Scientist: The target is L-threonylcarbamoyladenylate synthase from Flavobacteriales.

Target sequence: MVTKKCLEILSSGGVIIYPTDTVYGIGCDATNLSSISKINEIKNRKSNTPLICLMNGLEMVKNYVADLPDVSEKYLLDSNEPTTVIFNKSKNIDSYPTSIAVRIPKNKICLQLINKLKKPITSTSANFSGEKIPKYFKEIDKNLLKLVDYSINFDENQQNKASRIVSIDEMSNVKVIRS

Starting minibinder: SMEDIAREFQKLMDDGPLDHFEEIAKYLRKFEEQLRALLKEFGEHADHDEHVQKLRKIRKSMQESYVELLKEVYKNS

Predicted starting complex, target first:
Amino acid sequence: MVTKKCLEILSSGGVIIYPTDTVYGIGCDATNLSSISKINEIKNRKSNTPLICLMNGLEMVKNYVADLPDVSEKYLLDSNEPTTVIFNKSKNIDSYPTSIAVRIPKNKICLQLINKLKKPITSTSANFSGEKIPKYFKEIDKNLLKLVDYSINFDENQQNKASRIVSIDEMSNVKVIRS
Amino acid sequence: SMEDIAREFQKLMDDGPLDHFEEIAKYLRKFEEQLRALLKEFGEHADHDEHVQKLRKIRKSMQESYVELLKEVYKNS
């Protein structure tokens, strides 16, 4: 359940653990560079490692992706296979100055978070790097839970597999990055 | 020149592509934008112009390298 407290934490640059339609994610306001850096520090990665952006629909995608290729809708809205699309030409978002990886999640909690925040929310799996991706909230490493500012404990038939990732260039060529 | 862009792209790929991800992405975007403009200028003649075909091959090679870089960047996402 999306709470007023959770939204206050996101709006203040906090980091949360939350359910998605694929795996539990770690996220923050995608427009907040210092929050993105904090997530990368938790994951023991370089501070500028790009994170996937969850967006609530094509209108939001068009605001943050320049010259959105027509083929993109097929991949972003795939009803059978959750798909992240990497676009080469971001706009209106300083934390992503060149490329941006975008997914439109299907679960209610993600859409409520994005709708109420009115900004994209970053996503990376809720595990320390190299460890197993948890399916249930109970399986999330307790030390990881201590490092975030808020956690939404709500199992929504999470999978233990992250989304497919493709890239789409300005010529509408599609390449598989992760199956 | 577009060849200069491709050269700078390759230098960054050789030096450590994970450390230069944003710059590499910028050079690829710049090359692709210039190639798109050139293809529009040449129209139907593009398929027969040797310089244009050389640039298409360079773009393909740059794209293949960039895809491998993306696989590494998003390996644990």
């Amino acid at each position: 359940m999306v709470t007023k407290k959770c939204l206050e934490i996101l709006s203040s640059g906090g980091v949360i653990i939350y359910p998605t339609d694929t795996v539990y994610g770690i996220g923050c306001d995608a427009t907040n560079l210092s929050s993105i850096s904090k997530i990368n520090e938790i994951k023991n990665r370089k501070s500028n490692t790009p994170l996937i952006c969850l967006m609530n629909g094509l209108e939001m995608v068009k605001n943050y992706v320049a010259d959105l290729p027509d083929v993109s809708e097929k991949y972003l809205l795939d009803s059978n296979e959750p798909t992240t699309v990497i676009f080469n030409k971001s706009k209106n978002i300083d934390s992503y100055p060149t490329s941006i990886a975008v997914r439109i999640p299907k679960n209610k909690i993600c859409l409520q978070l994005i709708n109420k925040l009115k900004k994209p929310i970053t996503s990376t799996s809720a595990n320390f790097s190299g460890e197993k991706i948890p399916k249930y909230f109970k399986e999330i490493d307790k030390n990881l839970l201590k490092l975030v500012d808020y956690s939404i404990n709500f199992d929504e038939n999470q999978q233990n597999k992250a989304s497919r990732i493709v890239s789409i260039d300005e010529m509408s060529n599609v390449k598989v990055i992760r199956s | 020149s577009m060849e200069d862009i491709a050269r700078e792209f390759q230098k960054l790929m050789d030096d450590g592509p994970l450390d230069h991800f944003e710059e590499i992405a910028k050079y690829l975007r710049k090359f692709e934008e210039q190639l798109r403009a050139l293809l529009k200028e040449f129209g139907e003649h593009a398929d027969h112009d040797e310089h244009v075909q050389k640039l298409r091959k360079i773009r393909k090679s740059m794209q293949e390298s960039y895809v491998e870089l993306l696989k590494e960047v998003y390996k644990n996402s």

Colleague: Every structure and binding outcome here is a computer prediction, not a measurement.

Scientist: What does Y to L at position 74, in the binder's helix 4, do?

Colleague: Computed binding falls sharply. Y74 nestles against the target's P50, I86, A101 and I165, while with leucine the binder cannot be placed reliably. That hydrophobic patch probably needs the bulk of the ring.

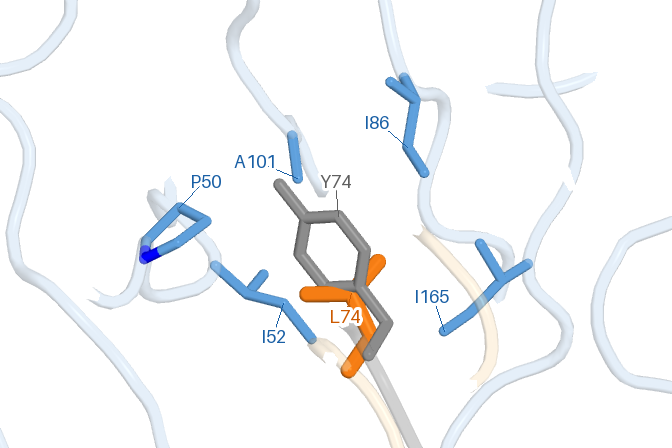
Y to L at position 74, old side chain gray and new orange, with target P50, I86, A101 and I165 in blue. Dashes in these pictures mark polar contacts in a single prediction; some don't hold up in repeat predictions, and the text doesn't count them.

Scientist: And D to E at position 19, E to I at 22 and R to S at 29, in helix 2?

Colleague: Computed binding holds level, so the start remains the incumbent. The binder gives up a salt bridge to target K46, a hydrogen bond to T98 and packing on K89. The contacts don't explain why that costs so little.

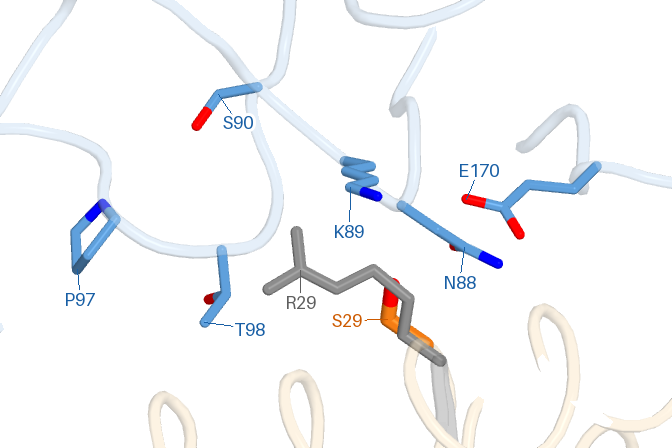
R to S at position 29, with target N88, K89 and E170.

Scientist: L to W at position 70, in helix 4?

Colleague: Computed binding goes down. Tryptophan keeps leucine's contacts with target I86 and I177 and adds P50 and S99, but binder Y74 loses P50, I86 and A101. The larger ring seems to crowd its neighbour out.

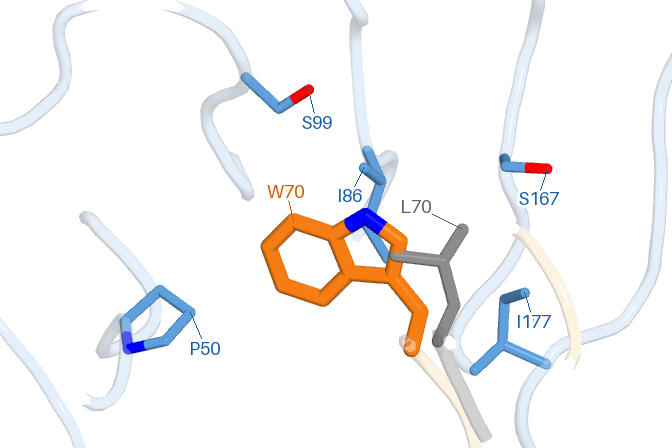
L to W at position 70, with target P50, I86, S99 and I177.

Scientist: What about E to A at position 22, Y to R at 66 and V to S at 67?

Colleague: That brings a large drop in computed binding. R66 gains a hydrogen bond to target N88, but A22 cannot make the one to T98, and the small, polar S67 loses I177. Binder D19 also loses its salt bridge. No single substitution can take the blame.

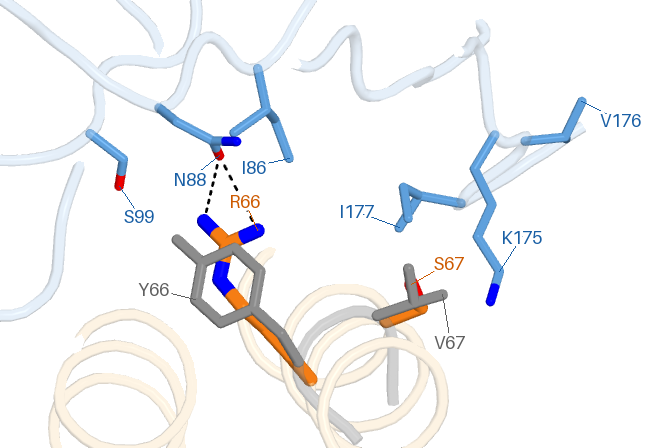
V to S at position 67 and Y to R at 66, with target N88, K175 and I177.

Scientist: R to W at position 36, in helix 2?

Colleague: Computed binding is about the same. Arginine only grazes target E170 and tryptophan finds no lasting partner, so little seems at stake.

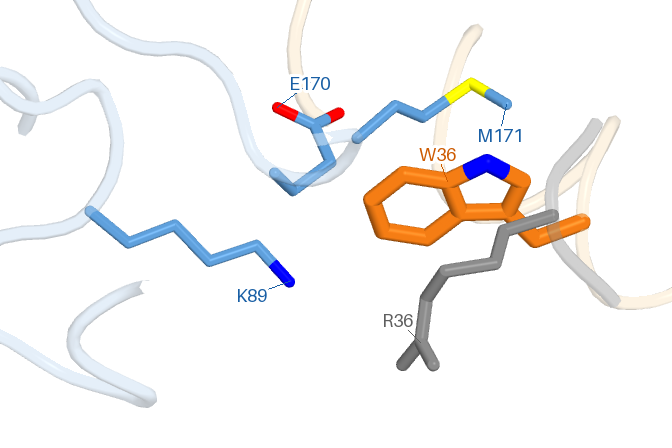
R to W at position 36, with target K89, E170 and M171.

Scientist: R to W at position 29, R to A at 36 and S to N at 77?

Colleague: There is no real shift in computed binding, and the start stays. W29 rests on target K89 as arginine did, and A36 has no steady contact. At the binder's tail, N77 keeps the backbone hydrogen bond to target R178, adds one to P50's backbone and touches I52, without net benefit.

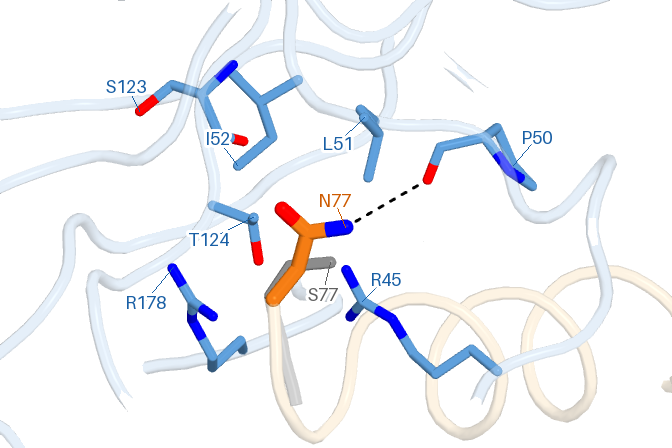
S to N at position 77, with target P50, I52 and R178.

Scientist: E to D at position 22, Y to H at 66 and V to L at 67?

Colleague: Computed binding goes up, making this design the incumbent. The shorter D22 keeps its hydrogen bond to target T98 and now packs against it too. L67 lies on target K175 and I177 as valine did, H66 gives up faint contacts, and binder N76 gains a backbone hydrogen bond to target R45. A snugger fit at 22 may help, though it isn't isolated here.

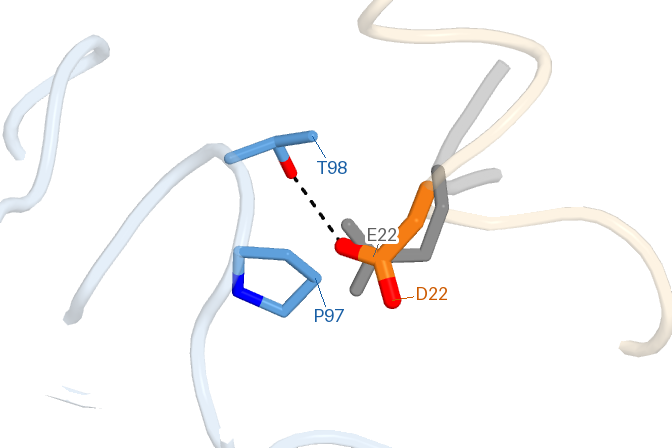
E to D at position 22, with target P97 and T98.

Scientist: From there, D to E at position 22, L to F at 67 and S to Q at 77?

Colleague: Computed binding hardly moves, so the incumbent stands. E22 loses the packing on target T98, F67 keeps leucine's partners, and Q77 hydrogen-bonds to the target backbone at P50 and I52. Binder Y74 loses contact with I165 and R178, so gains and losses may cancel.

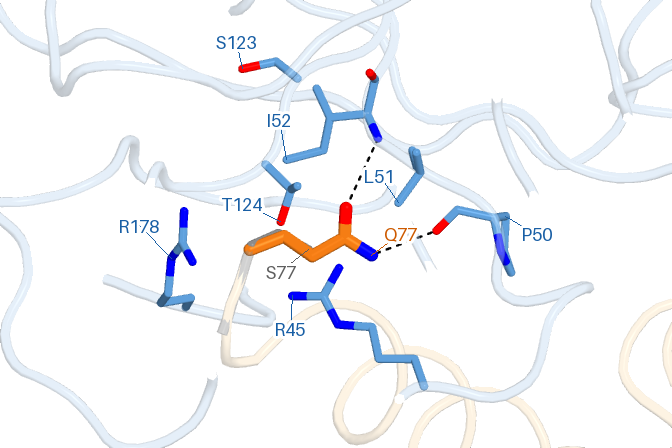
S to Q at position 77, with target R45, P50, L51 and I52.

Scientist: H to Y at position 66 alone?

Colleague: It leaves computed binding level. Histidine has no steady partner and tyrosine merely brushes target N88 and S99. H66 stays.

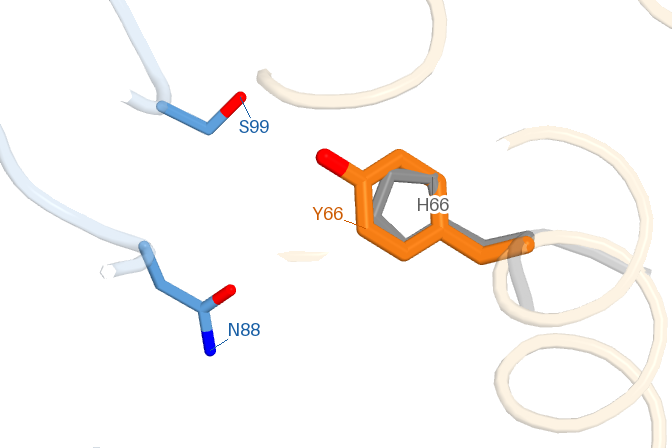
H to Y at position 66, with target N88 and S99.

Scientist: E to G at position 32, in helix 2?

Colleague: Computed binding is essentially unchanged, and E32 stays. Neither residue engages the target steadily in this design.

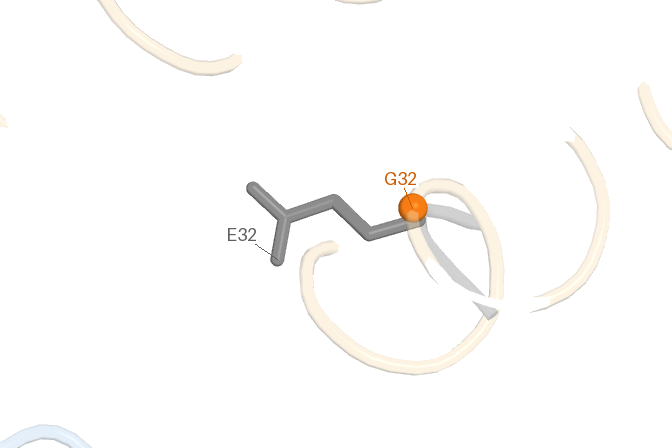
E to G at position 32, with no target residue near enough to draw.

Scientist: L to V at position 67?

Colleague: Again computed binding holds, and the incumbent remains. Valine touches target K175 and I177 more lightly and binder N76 loses its bond to R45, yet the smaller hydrophobic side chain appears sufficient.

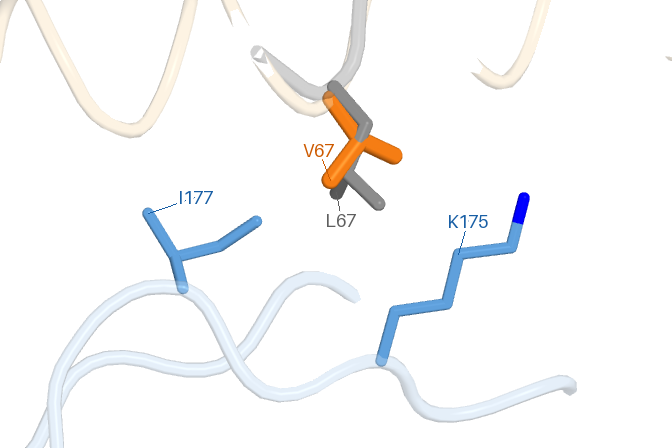
L to V at position 67, with target K175 and I177.

Scientist: And that substitution together with L to F at position 28 and R to Y at 59?

Colleague: Computed binding rises, and all three carry forward. Positions 28 and 59 had no steady contacts. Now Y59, in helix 4, hydrogen-bonds to target D169 and N173 and leans on M171, while F28, in helix 2, grazes N88 and D169. V67 retains target K175 and I177. The wider interface plausibly outweighs lost contacts with target T98. Binder E32 now bonds to the backbone of target E170, close to the similarly charged D169.

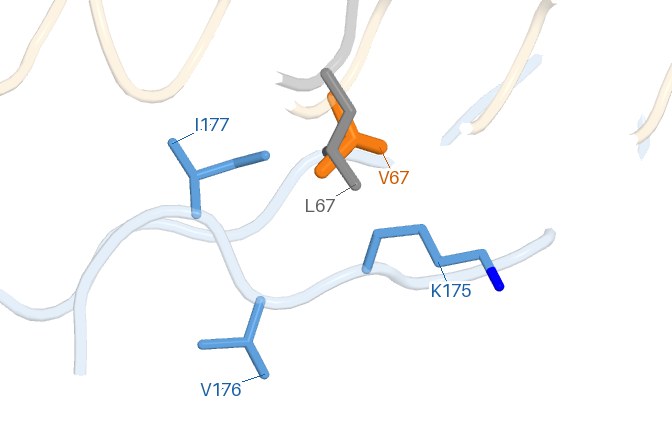
L to V at position 67, with target K175, V176 and I177.

Scientist: What does H to Y at position 66 do on this incumbent?

Colleague: Computed binding stays flat, so H66 remains. Tyrosine packs and hydrogen-bonds with target N88, which histidine only skims, but binder E32 nears the negative charge of target E170, perhaps offsetting that.

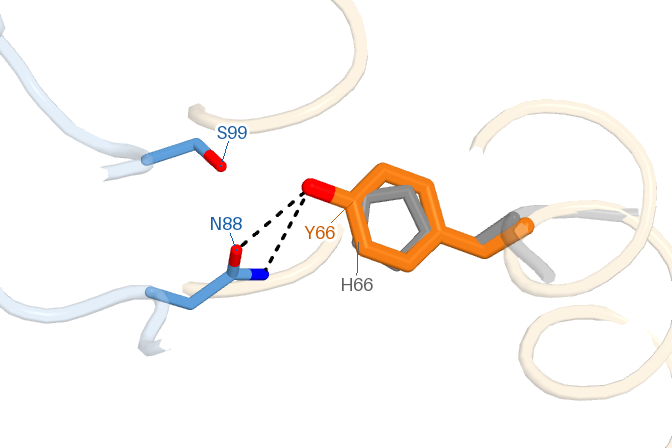
H to Y at position 66, with target N88 and S99.

Scientist: D to Y at position 19?

Colleague: Down goes computed binding. The salt bridge to target K46 disappears and tyrosine finds nothing in its place. The charge pair probably helps here, although the earlier design with E19 lost it without a net cost.

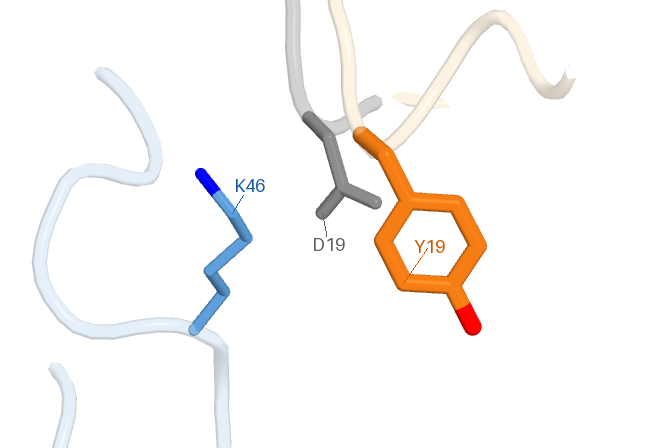
D to Y at position 19, with target K46.

Scientist: A to H at position 25, in helix 2?

Colleague: Computed binding declines. Alanine sits against target T98, and histidine adds N88 and S99, with a hydrogen bond to N88's backbone. However, binder F21 loses S99 and binder E32 loses E170, suggesting that the extra bulk shifts the helix.

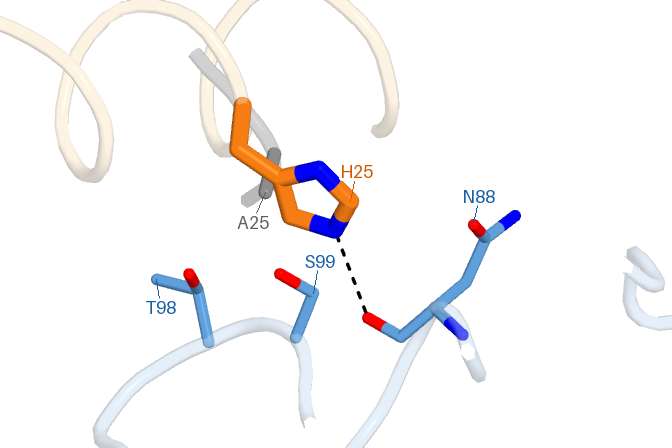
A to H at position 25, with target N88, T98 and S99.

Scientist: And E to G at position 32 on this incumbent?

Colleague: Computed binding goes up, and this design takes over. Glutamate touched target D169 and E170, whereas glycine scarcely reaches E170 and M171. Binder D22 also regains its hold on target T98, though a few contacts elsewhere go. Relief of repulsion from D169 is the likely reason, which would explain why the substitution did nothing before E32 met that patch.

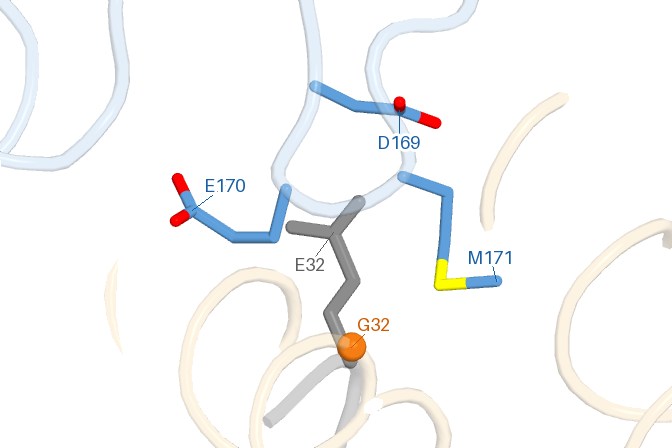
E to G at position 32, with target D169, E170 and M171.

Scientist: R to S at position 29, Q to D at 63 and H to Q at 66?

Colleague: Computed binding drops steeply, and no trustworthy pose emerges. In the incumbent, R29 bonds to the backbone of target N88 and lies along K89 and E170, Q63 bonds to target D169, and H66 just grazes N88. Serine probably lacks the reach, and aspartate may repel D169, but their effects can't be separated.

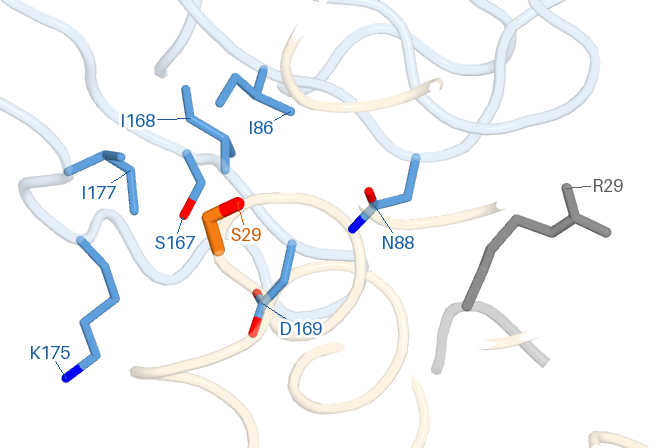
R to S at position 29, laid onto the earlier design's pose, with target N88 and D169.

Scientist: Which design ranks highest overall?

Colleague: The incumbent with D22, F28, G32, Y59 and H66, whose computed binding is far above the start's: SMEDIAREFQKLMDDGPLDHFDEIAKYFRKFGEQLRALLKEFGEHADHDEHVQKLRKIYKSMQESHVELLKEVYKNS

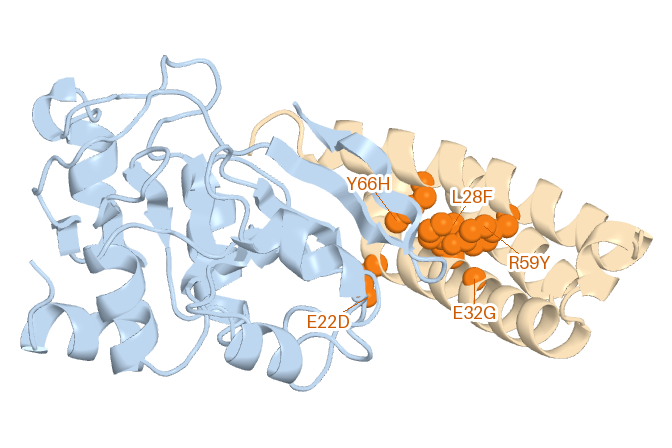
The final complex, target pale blue and binder pale orange, with side chains that differ from the start as orange spheres.

Scientist: So what does this target want from a binder?

Colleague: The predictions favor a hydrophobic face on helix 4: tyrosine at 74 against target P50, I86, A101 and I165, leucine at 70 on I86 and I177, and a nonpolar residue at 67 over K175 and I177. On helix 2, they favor aspartate at 19 near target K46, an acidic residue at 22 beside T98, and a small one at 25. The best design also covers the target's N88 and D169 to M171 with F28, R29, Y59 and Q63, though none of these is tested alone.

They disfavor shrinking 74, adding bulk at 25 or 70, and placing negative charge beside target D169. Extra contacts alone are no guarantee, especially when they displace existing ones.